The target is a bacterial D-isomer specific 2-hydroxyacid dehydrogenase catalytic domain-containing protein.

Target sequence: MAQIVLSLVPLSGEIVKLLIRQTPDVPDFEVIAGYEMSVDEIKINLSRADIVLGDYTFKHKITADIVAEAKSLKFIQQPSVGYQHIDVEACTARRIKVANTAGANAVSVAEHAIAWGLCLIKNMFYVHTSTRSGADLQRRSRCSAGNP

Starting minibinder sequence: SKDIKIFEAAKRLYEKAIENGMTPEEVEKDAIEYVRENGLADDDGDDEEVERLAYLILPIFLFLFFVAPSMSENFKYFLNS

A model of the two together, with the target as the first chain:
């Protein structure tokens, strides 16, 4: 059976699939587009998910009660630096791995792209992303020029 | 499909922005103009539809360059486990 990715970003399942397949030889998977779902619908679909793509708008929180619904979940990818909306302790207790986009392997090009992202997010999604990730990303981009 | 066209618009936007050193305001304006001029709106009706589609392009642009390389490797790893 194909593994299931529950996507909590405001993008269609087709776009999410294209984004994930930018690397060759990715195994087959199905995407459930969950951004418009209620909390109850997310809980139902989380019980089926093997991977979660977290919400860069921070609308959908992944709290301990949501994590408790996981049955096969092994990995959460948060597509931002900030992840305060994810109960990482609850994930760790259930051996669910969580990754963010913090620049552990950041190169100047990647940090430059983050600088562009902060500028664009502030113009479009400022209210949704500015309280944590936006501010962190903007500060990081201002420092990127001197540090590989 | 329309999703593929939107995805490709985001890739075009990144390449153009890097090559030309575009400001965030120029990138936003270019996304709006691209949607309008290339018929990405199903009906070339109103400015709200054009703007909505342009603002769908921008998060895909961000995904391609901040997230997708490391995300794709992580997904490949965990989908094989």
């Amino acid at each position: 059976m194909a593994q299931i990715v529950l996507s909590l970003v405001p993008l269609s399942g087709e776009i999410v699939k294209l984004l994930i397949r930018q690397t060759p030889d990715v195994p087959d998977f199905e995407v459930i587009a969950g951004y418009e779902m209620s909390v109850d619908e997310i809980k139902i679909n989380l019980s089926r998910a093997d991977i979660v793509l977290g919400d860069y708008t921070f609308k959908h929180k992944i709290t301990a009660d949501i994590v408790a619904e996981a049955k096969s979940l092994k990995f959460i990818q948060q597509p931002s630096v900030g992840y305060q909306h994810i109960d990482v302790e609850a994930c760790t207790a259930r051996r669910i791995k969580v990754a963010n986009t913090a620049g552990a392997n950041a190169v100047s090009v990647a940090e430059h792209a983050i600088a562009w992202g902060l500028c664009l997010i502030k113009n479009m999604f400022y209210v949704h992303t500015s309280t944590r990730s936006g501010a962190d990303l903007q500060r990081r981009s201002r420092c990127s020029a001197g540090n590989p | 499909s329309k999703d593929i066209k939107i995805f490709e618009a985001a890739k075009r936007l990144y390449e153009k922005a890097i090559e030309n050193g575009m400001t965030p305001e120029e990138v936003e304006k270019d996304a709006i103009e691209y949607v309008r001029e290339n018929g990405l709106a199903d009906d070339d009706g109103d400015d709200e539809e054009v703007e909505r589609l342009a603002y769908l392009i921008l998060p895909i642009f961000l995904f391609l360059f901040f997230v997708a390389p490391s995300m794709s490797e992580n997904f490949k790893y965990f989908l094989n486990s």

All structures and binding outcomes here are computed predictions, and none has been measured in an experiment.

Problem: With the starting binder as the parent sequence, what do the mutations Glu28→Ile and Leu64→Gln do?

Solution: Predicted affinity falls, so neither is kept. In the binder's third helix, Leu64 rests against target Leu19 and Gln22. Glutamine hydrogen-bonds to Gln22 but leaves Leu19, probably a poor trade for nonpolar packing. In the second helix, Ile28 loses the glutamate's faint contact with target Asn123 and Met124, and the binder as a whole moves.

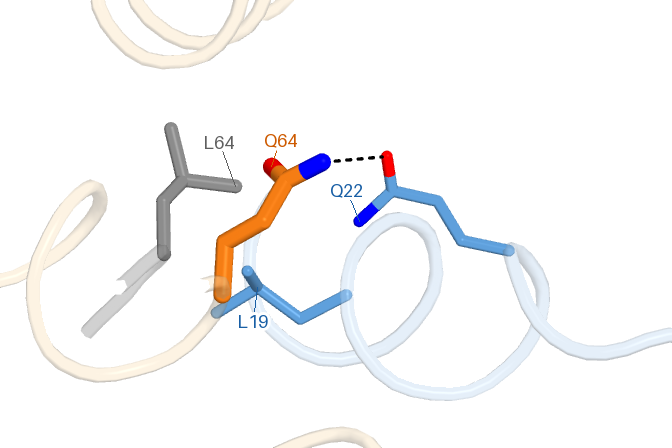
Leu64→Gln beside target Leu19 and Gln22, with the old side chain gray, the new one orange and target residues blue. Throughout, dashed lines are the polar contacts of just the one model drawn; some don't hold up in repeat predictions, and the text doesn't count them.

Problem: How does the binder fare with Asp3→Glu, Tyr55→Leu and Phe63→His?

Solution: The set is predicted to be damaging and is dropped. Binder Phe63, in the third helix, fills a largely hydrophobic pocket formed by target Val9, Leu11, Leu19, Leu53, Tyr56 and Pro79. The more polar histidine exchanges that packing for a hydrogen bond to the Pro79 backbone, a plausible source of the loss. In the repositioned binder, Glu3 retains a hydrogen bond to target Ser12, while residue 55 moves from target Met124 to Ile121.

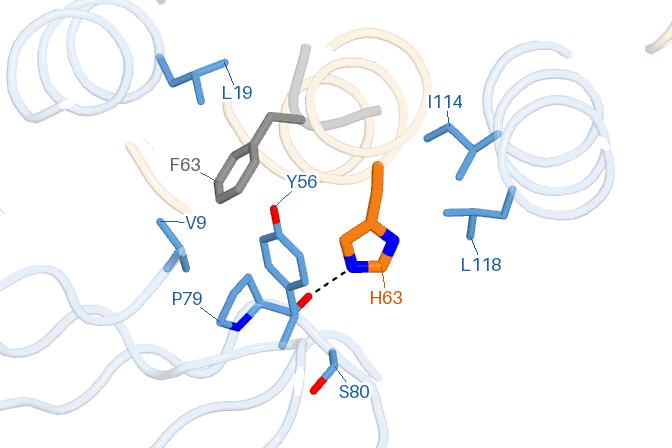
Phe63→His among target residues including Val9, Leu19, Tyr56 and Pro79.

Problem: What follows from Tyr55→Phe, Pro59→Gln and Lys76→Ser, all in the third helix?

Solution: Predicted affinity rises, and this design becomes the parent sequence. Binder Pro59 only grazes target Leu11 and Tyr56, whereas Gln59 lies against Tyr56 and hydrogen-bonds to it. Removing proline may also steady the helix. Phe55 has less contact with target Met124, and Ser76 gives up the lysine's contacts with target Pro24 and Asp25. Gln59 is thus the likeliest contributor, though it is not tested alone.

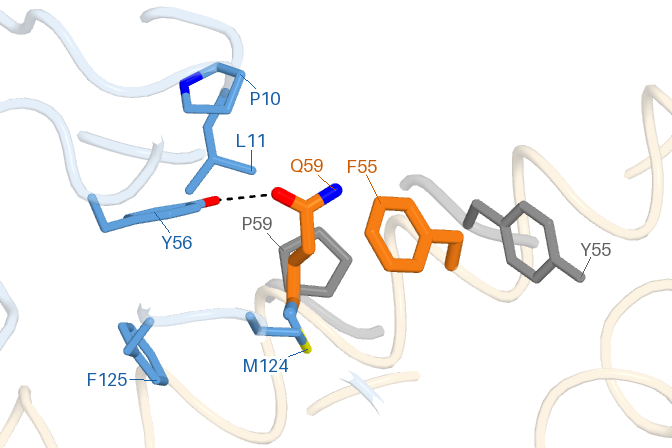
Tyr55→Phe and Pro59→Gln near target Leu11, Tyr56 and Met124.

Problem: What is the effect of Gln59→Met, Phe63→Ile and Leu79→His?

Solution: Predicted affinity falls sharply, and the parent sequence stays. The binder cannot be placed reliably, so only the old contacts offer clues. Methionine cannot reproduce the glutamine's hydrogen bond to target Tyr56, and isoleucine puts a different shape in the pocket. Histidine brings polarity where binder Leu79 meets target Pro27, Phe29 and Ile51.

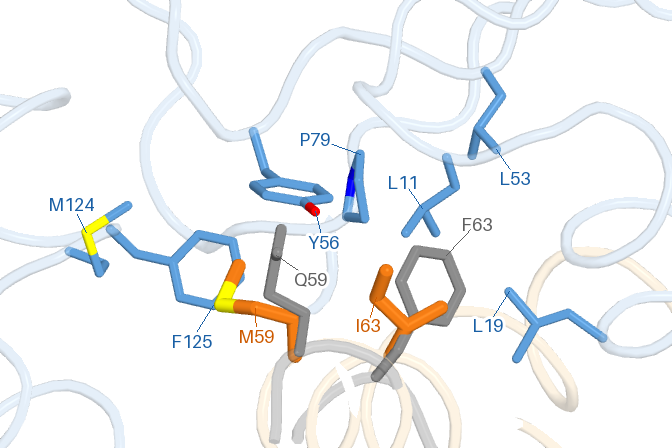
Phe63→Ile and Gln59→Met with target Leu19, Leu53, Tyr56 and Pro79.

Problem: How do Met22→Ile, Leu58→Phe and Phe75→Ala change the prediction?

Solution: They are predicted to be severely damaging and are discarded. Binder Phe75, late in the third helix, sits among target Val5, Ile20, Ile51, Phe75 and Gln77. Alanine holds none of them, and emptying this second pocket probably outweighs the new contact of Phe58 with target Trp116 and Leu120. The binder also shifts, losing the backbone hydrogen bond from its Phe78 to target Lys74. Loop residue Ile22 makes no lasting contact.

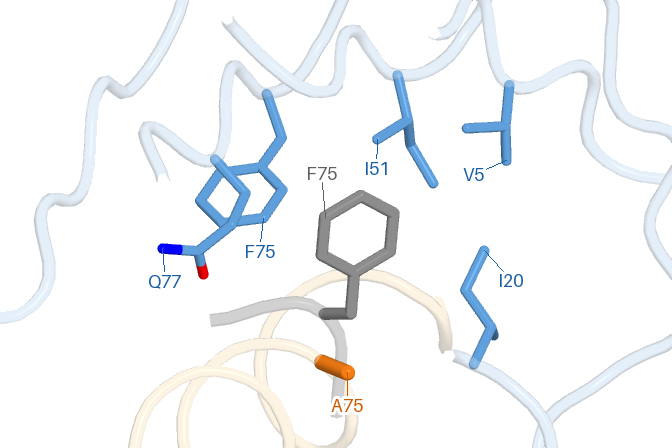
Phe75→Ala with target Val5, Ile20, Ile51, Phe75 and Gln77.

Problem: What happens with Asp3→Gln, Ile18→Val and Phe63→Tyr?

Solution: There is a large fall in predicted affinity, and nothing carries forward. Tyr63 still reaches target Leu19 but loses Leu53, Tyr56 and Pro79, suggesting that the pocket accommodates an added hydroxyl poorly. The first-helix mutations look milder: Gln3 preserves the hydrogen bond to target Ser12, and binder residue 18 has no persistent target partner in either form.

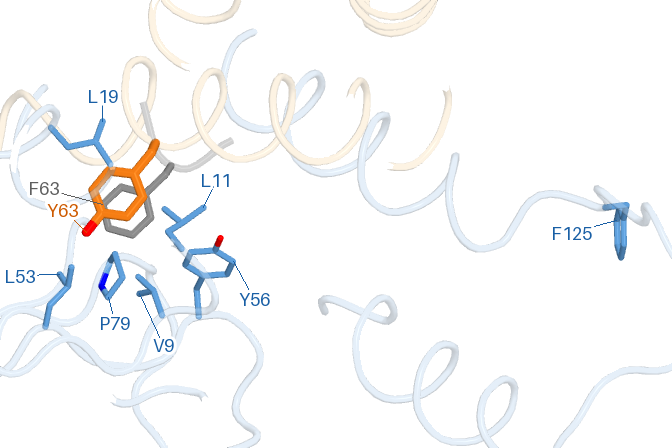
Phe63→Tyr alongside target Leu19, Leu53, Tyr56 and Pro79.

Problem: Where do Pro24→Ile, Leu56→His and Phe63→Asp leave the binder?

Solution: Its predicted affinity falls far below that of the parent sequence, which is retained. No dependable bound arrangement emerges. Aspartate would bury a charge in the hydrophobic pocket, which is usually costly, and histidine replaces a leucine lying against target Ile15. Binder Pro24 has only marginal contacts to lose.

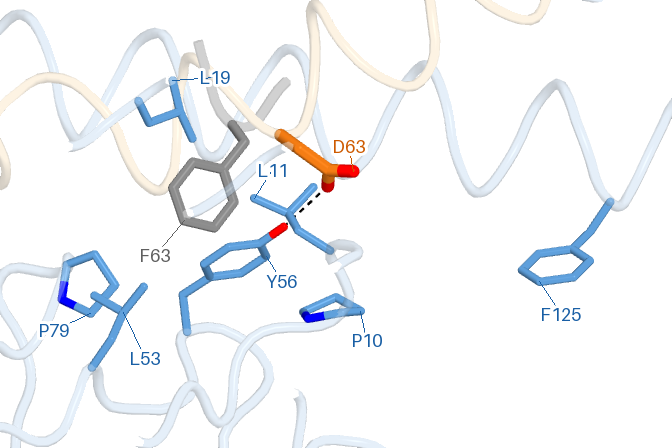
Phe63→Asp shown with target Leu19, Leu53, Tyr56 and Pro79.

Problem: What comes of Phe7→Tyr, Ile60→Met and Met71→Trp?

Solution: This combination is predicted to be strongly damaging and is set aside. Trp71, in the third helix, keeps target Ile20 and Gln77 as neighbours but swaps Leu19 for Leu53. Tyr7 trades target Gln22 for Ile15, which residue 60 continues to touch. The binder settles differently, losing the hydrogen bond from its Lys11 to target Gln22 and the contact of its Val67 with target Thr101. The larger rings may be displacing it.

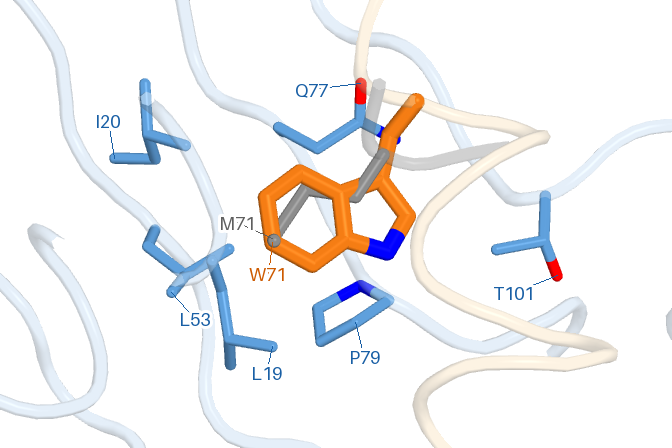
Met71→Trp near target Leu19, Ile20, Leu53 and Gln77.

Problem: How does a design with Pro24→Asp, Glu51→Phe and Ser72→Lys compare?

Solution: Predicted affinity rises, making this the new parent sequence. Binder Glu51 has no regular partner, but Phe51 lies against target Leu120, Asn123 and Met124. Asp24, in the second helix, hydrogen-bonds to target His112 and touches Trp116. As the binder adjusts, its Phe55 gains target Gly117 and Leu120, and its Leu62 gains target Ala113. Lys72 stays beside target Thr23 without the serine's hydrogen bond. Broader coverage of the target's helical surface probably explains the gain, though no single mutation can be credited.

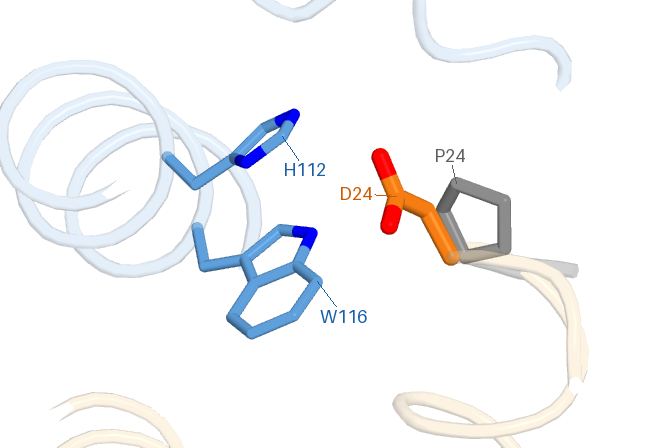
Pro24→Asp with target His112 and Trp116, the old binder superimposed on the new pose.

Problem: What do Lys72→Met and Asn80→Phe do toward the end of the third helix?

Solution: Predicted affinity falls, so both are dropped. Met72 adds target Gln22 to its contacts and Phe80 adds target Val26. However, binder Phe78 loses its backbone hydrogen bonds to target Gln3 and Lys74, along with its packing against Lys74. The extra hydrophobic contact may come at the price of unseating the helix end.

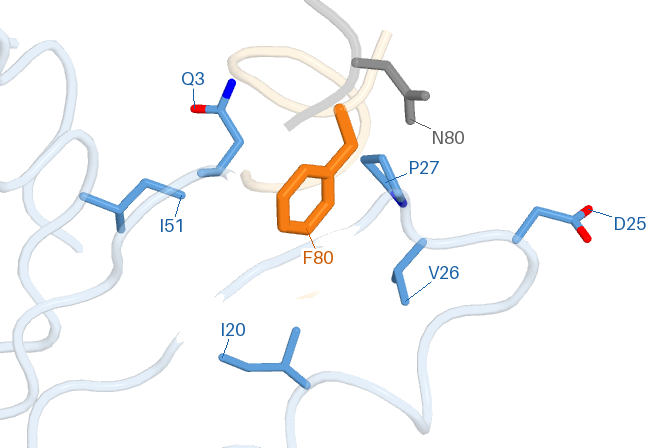
Asn80→Phe beside target Gln3, Asp25, Val26 and Pro27.

Problem: What is predicted for Leu58→Trp, Phe66→Leu and Phe75→Ile?

Solution: Together they are predicted to be damaging, and the parent sequence stands. Ile75 keeps target Ile20 but no longer reaches Ile51 or Gln77. As with alanine, a smaller side chain seems to underfill this pocket. Trp58 and Leu66 pick up target His112 and Asn105 respectively, but binder Leu62 loses target Trp116, so the cost may be shared.

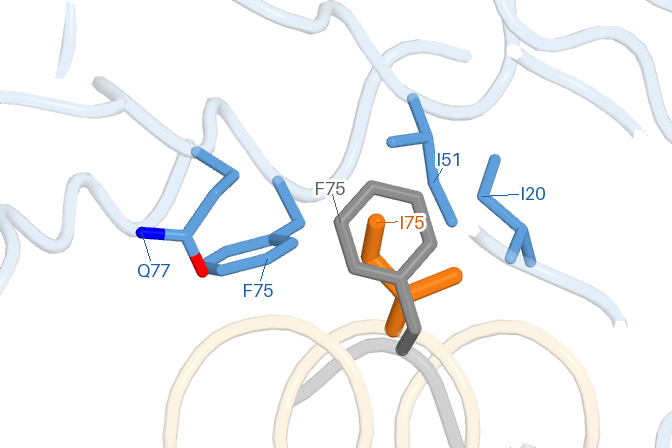
Phe75→Ile with target Ile20, Ile51, Phe75 and Gln77.

Problem: How does the binder respond to Asp3→Leu, Glu48→Thr and Leu62→Tyr?

Solution: Its predicted affinity falls, and the mutations are left behind. Leu3 removes a negative charge near target Glu14 but forfeits the hydrogen bond to target Ser12, and binder Ser1 loses its bond to Glu14. Thr48 lets go of target Met124. Tyr62 retains target His112 and Ala113 while losing Val109 and Trp116. These losses apparently outweigh any relief of charge repulsion.

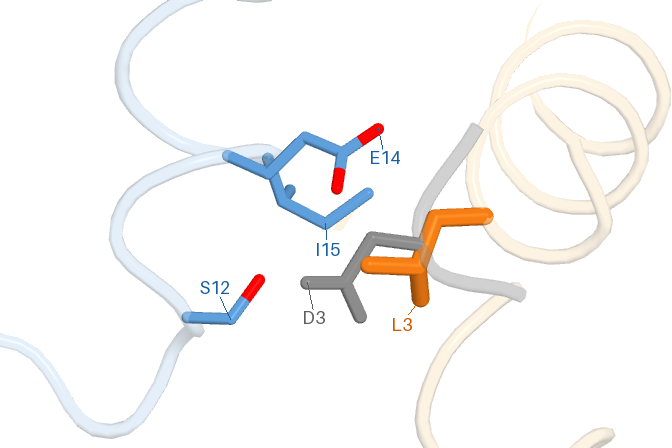
Asp3→Leu next to target Ser12, Glu14 and Ile15.

Problem: What results from Ile4→Val and Phe66→Tyr?

Solution: The pair is predicted to be tolerated, with about the same affinity, and is not adopted. The shorter Val4 loosens a first-helix contact with target Glu14, while residue 66 switches from target Val109 to Val107. Both positions appear to have room for conservative changes.

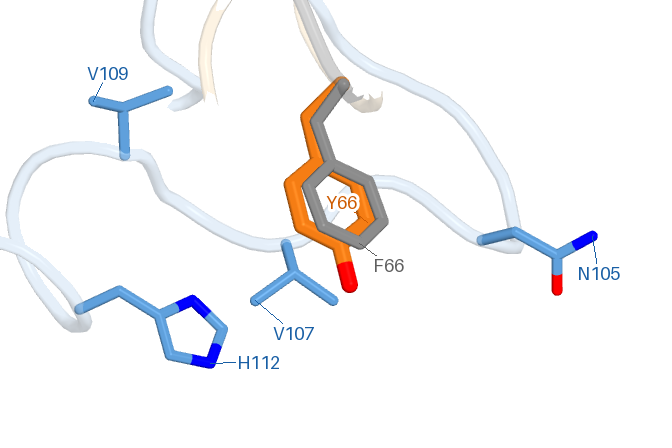
Phe66→Tyr near target Asn105, Val107, Val109 and His112.

Problem: What do Phe55→Asp, Gln59→Met and Phe63→Val do along the third helix?

Solution: Predicted affinity falls steeply, and the design is discarded. Asp55 abandons target Gly117 and Leu120, a surface with little to offer a charge. Met59 touches target Tyr56 without hydrogen-bonding, and the small Val63 misses target Leu53 and Pro79. The binder moves as well, drawing its Phe51 off target Asn123 and Met124. All three mutations could contribute.

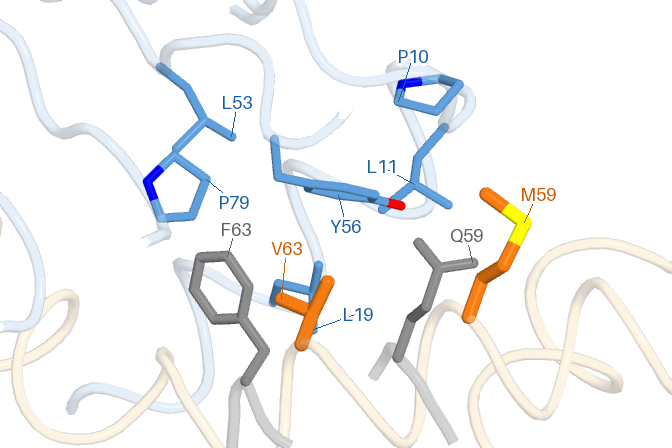
Phe63→Val and Gln59→Met among target Leu19, Leu53, Tyr56 and Pro79.

Problem: How do Phe63→Met, Leu64→Glu and Phe75→Glu fare together?

Solution: They are predicted to be highly damaging, and none is kept. The modelled complex is too uncertain to show new contacts. In the parent sequence, Leu64 covers target Leu19 and binder Phe75 meets target Ile20 and Ile51, so the glutamates probably put charge against nonpolar surfaces. Met63 cannot be judged separately.

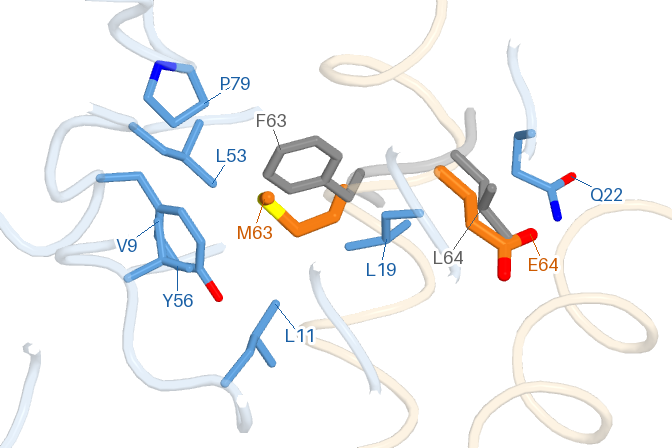
Phe63→Met and Leu64→Glu with target Leu19, Gln22, Leu53 and Tyr56.

Problem: What is the outcome of Phe7→Gly with Phe63→Asp?

Solution: Predicted affinity falls a long way, leaving the parent sequence in place. Again there is no trustworthy placement. Glycine removes the ring that spans target Leu18, Leu19 and Gln22 and may loosen the binder's first helix, while aspartate once more offers a charge to a hydrophobic pocket.

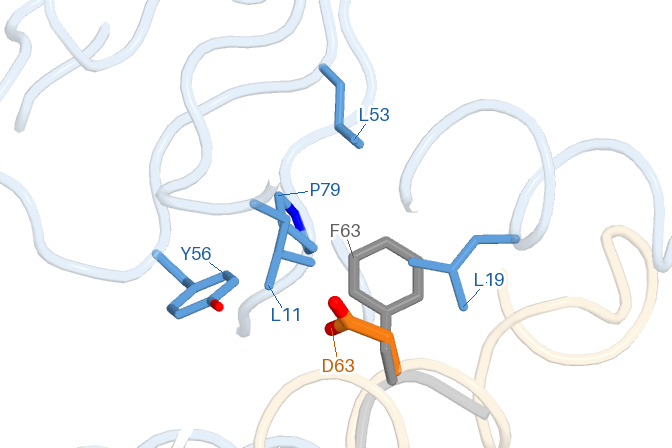
Phe63→Asp near target Leu19, Leu53, Tyr56 and Pro79, the variant superimposed on the earlier design's pose.

Problem: What happens with Ile32→Val, Asp47→Ser and Phe63→Leu?

Solution: Predicted affinity holds roughly level, and the parent sequence is unchanged. Binder residues 32 and 47 remain at the fringe of the interface. Leu63 keeps target Leu19 and Tyr56 but loses Leu53 and Pro79, so an aromatic ring does not seem essential here. Valine keeps the same partners in a design that fares much worse, so these contacts alone do not explain the difference; the accompanying mutations or leucine's greater preference for helices may.

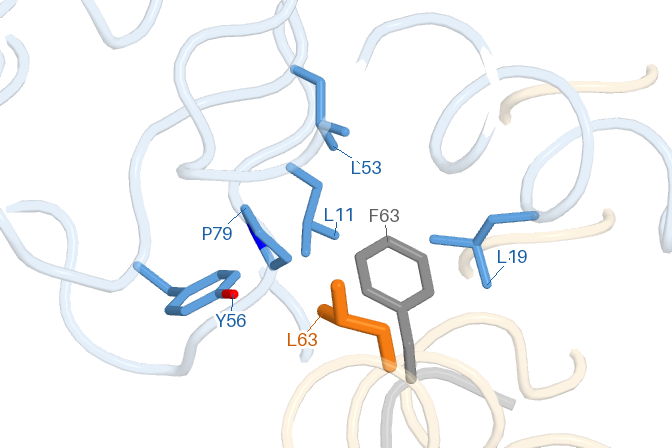
Phe63→Leu beside target Leu11, Leu19, Leu53, Tyr56 and Pro79.

Problem: How do Asp47→Glu and Ala68→Met affect the design?

Solution: They are predicted to be advantageous, and both enter the parent sequence. Binder Ala68, in the third helix, makes no sustained contact, whereas the longer, flexible methionine reaches target Leu19. Binder Met71 also gains target Leu53, although Phe78 loses a backbone hydrogen bond to target Gln3. Because Glu47 only brushes target Met124, the added hydrophobic packing is the likelier cause, but the mutations are not tested apart.

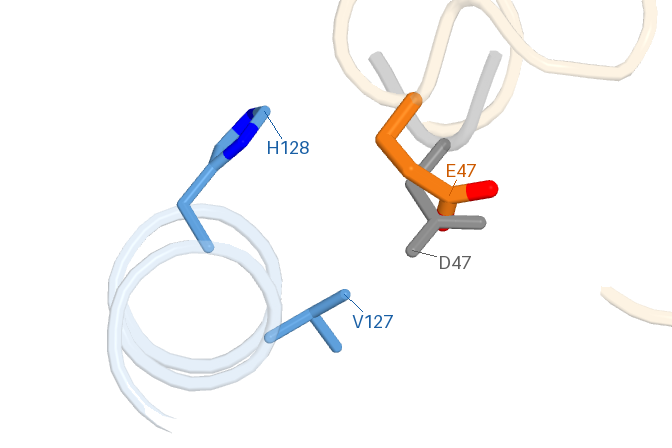
Asp47→Glu with target Val127 and His128.

Problem: What follows from Leu40→Ile, Phe63→Leu and Leu79→Phe?

Solution: Predicted affinity falls, and the design is not kept. Loop residue 40 stays clear of the target, and Leu63 retains only target Leu19 and Tyr56. Phe79 adds target Ile20 but loses the backbone hydrogen bond to Gln3, while binder Phe75 and Phe78 lose packing against target Val5 and Lys74 respectively. Since Leu63 appears in an earlier tolerated design, crowding by Phe79 is a reasonable suspect, although the parent sequence now differs.

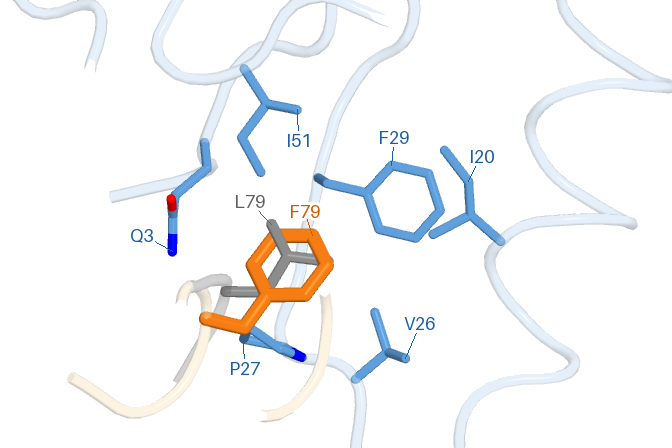
Leu79→Phe among target Gln3, Ile20, Val26, Pro27, Phe29 and Ile51.

The best design overall carries Pro24→Asp, Asp47→Glu, Glu51→Phe, Tyr55→Phe, Pro59→Gln, Ala68→Met, Ser72→Lys and Lys76→Ser. Its predicted affinity is far above that of the starting binder, and its interface is modelled with confidence.

Final sequence: SKDIKIFEAAKRLYEKAIENGMTDEEVEKDAIEYVRENGLADDDGDEEEVFRLAFLILQIFLFLFFVMPSMKENFSYFLNS

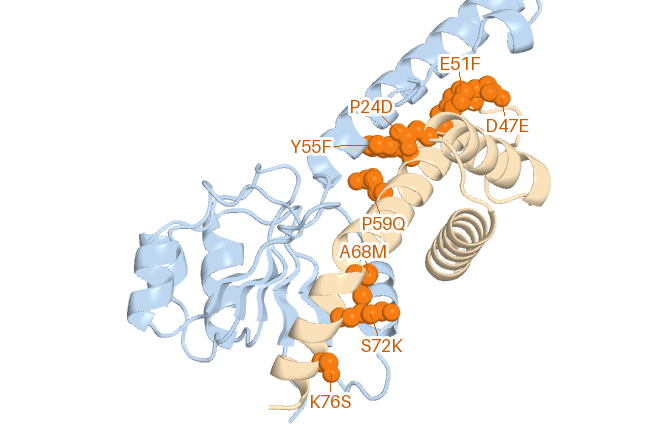
The whole final complex, with the target pale blue, the binder pale orange and side chains that differ from the start as orange spheres.

For this target, the predictions favor a long helix with a broad hydrophobic face. Binder Phe63 fills the pocket around target Leu19, Leu53, Tyr56 and Pro79, and leucine is its only replacement found in a tolerated design. Binder Phe75 and Leu79 cover the region around target Ile51, while Phe7, Leu64 and Met68 gather on target Leu19. Binder Phe51, Phe55, Leu58 and Leu62 extend the nonpolar face along the target from His112 to Met124. The favored polar contacts are hydrogen bonds from binder Gln59 to target Tyr56, from binder Asp3 to target Ser12, and from the binder's C-terminal backbone to target Gln3 and Lys74.

Because the mutations come in groups, advice on single positions is inferred. The predictions argue against polar or charged groups at binder positions 63 and 64, against small or charged side chains at 75, and against larger rings at 71, 79 or 80, where new contacts come with the loss of existing packing and hydrogen bonds. They favor keeping both pockets filled and adding hydrophobic reach where a binder position is not yet engaged, as at 51 and 68.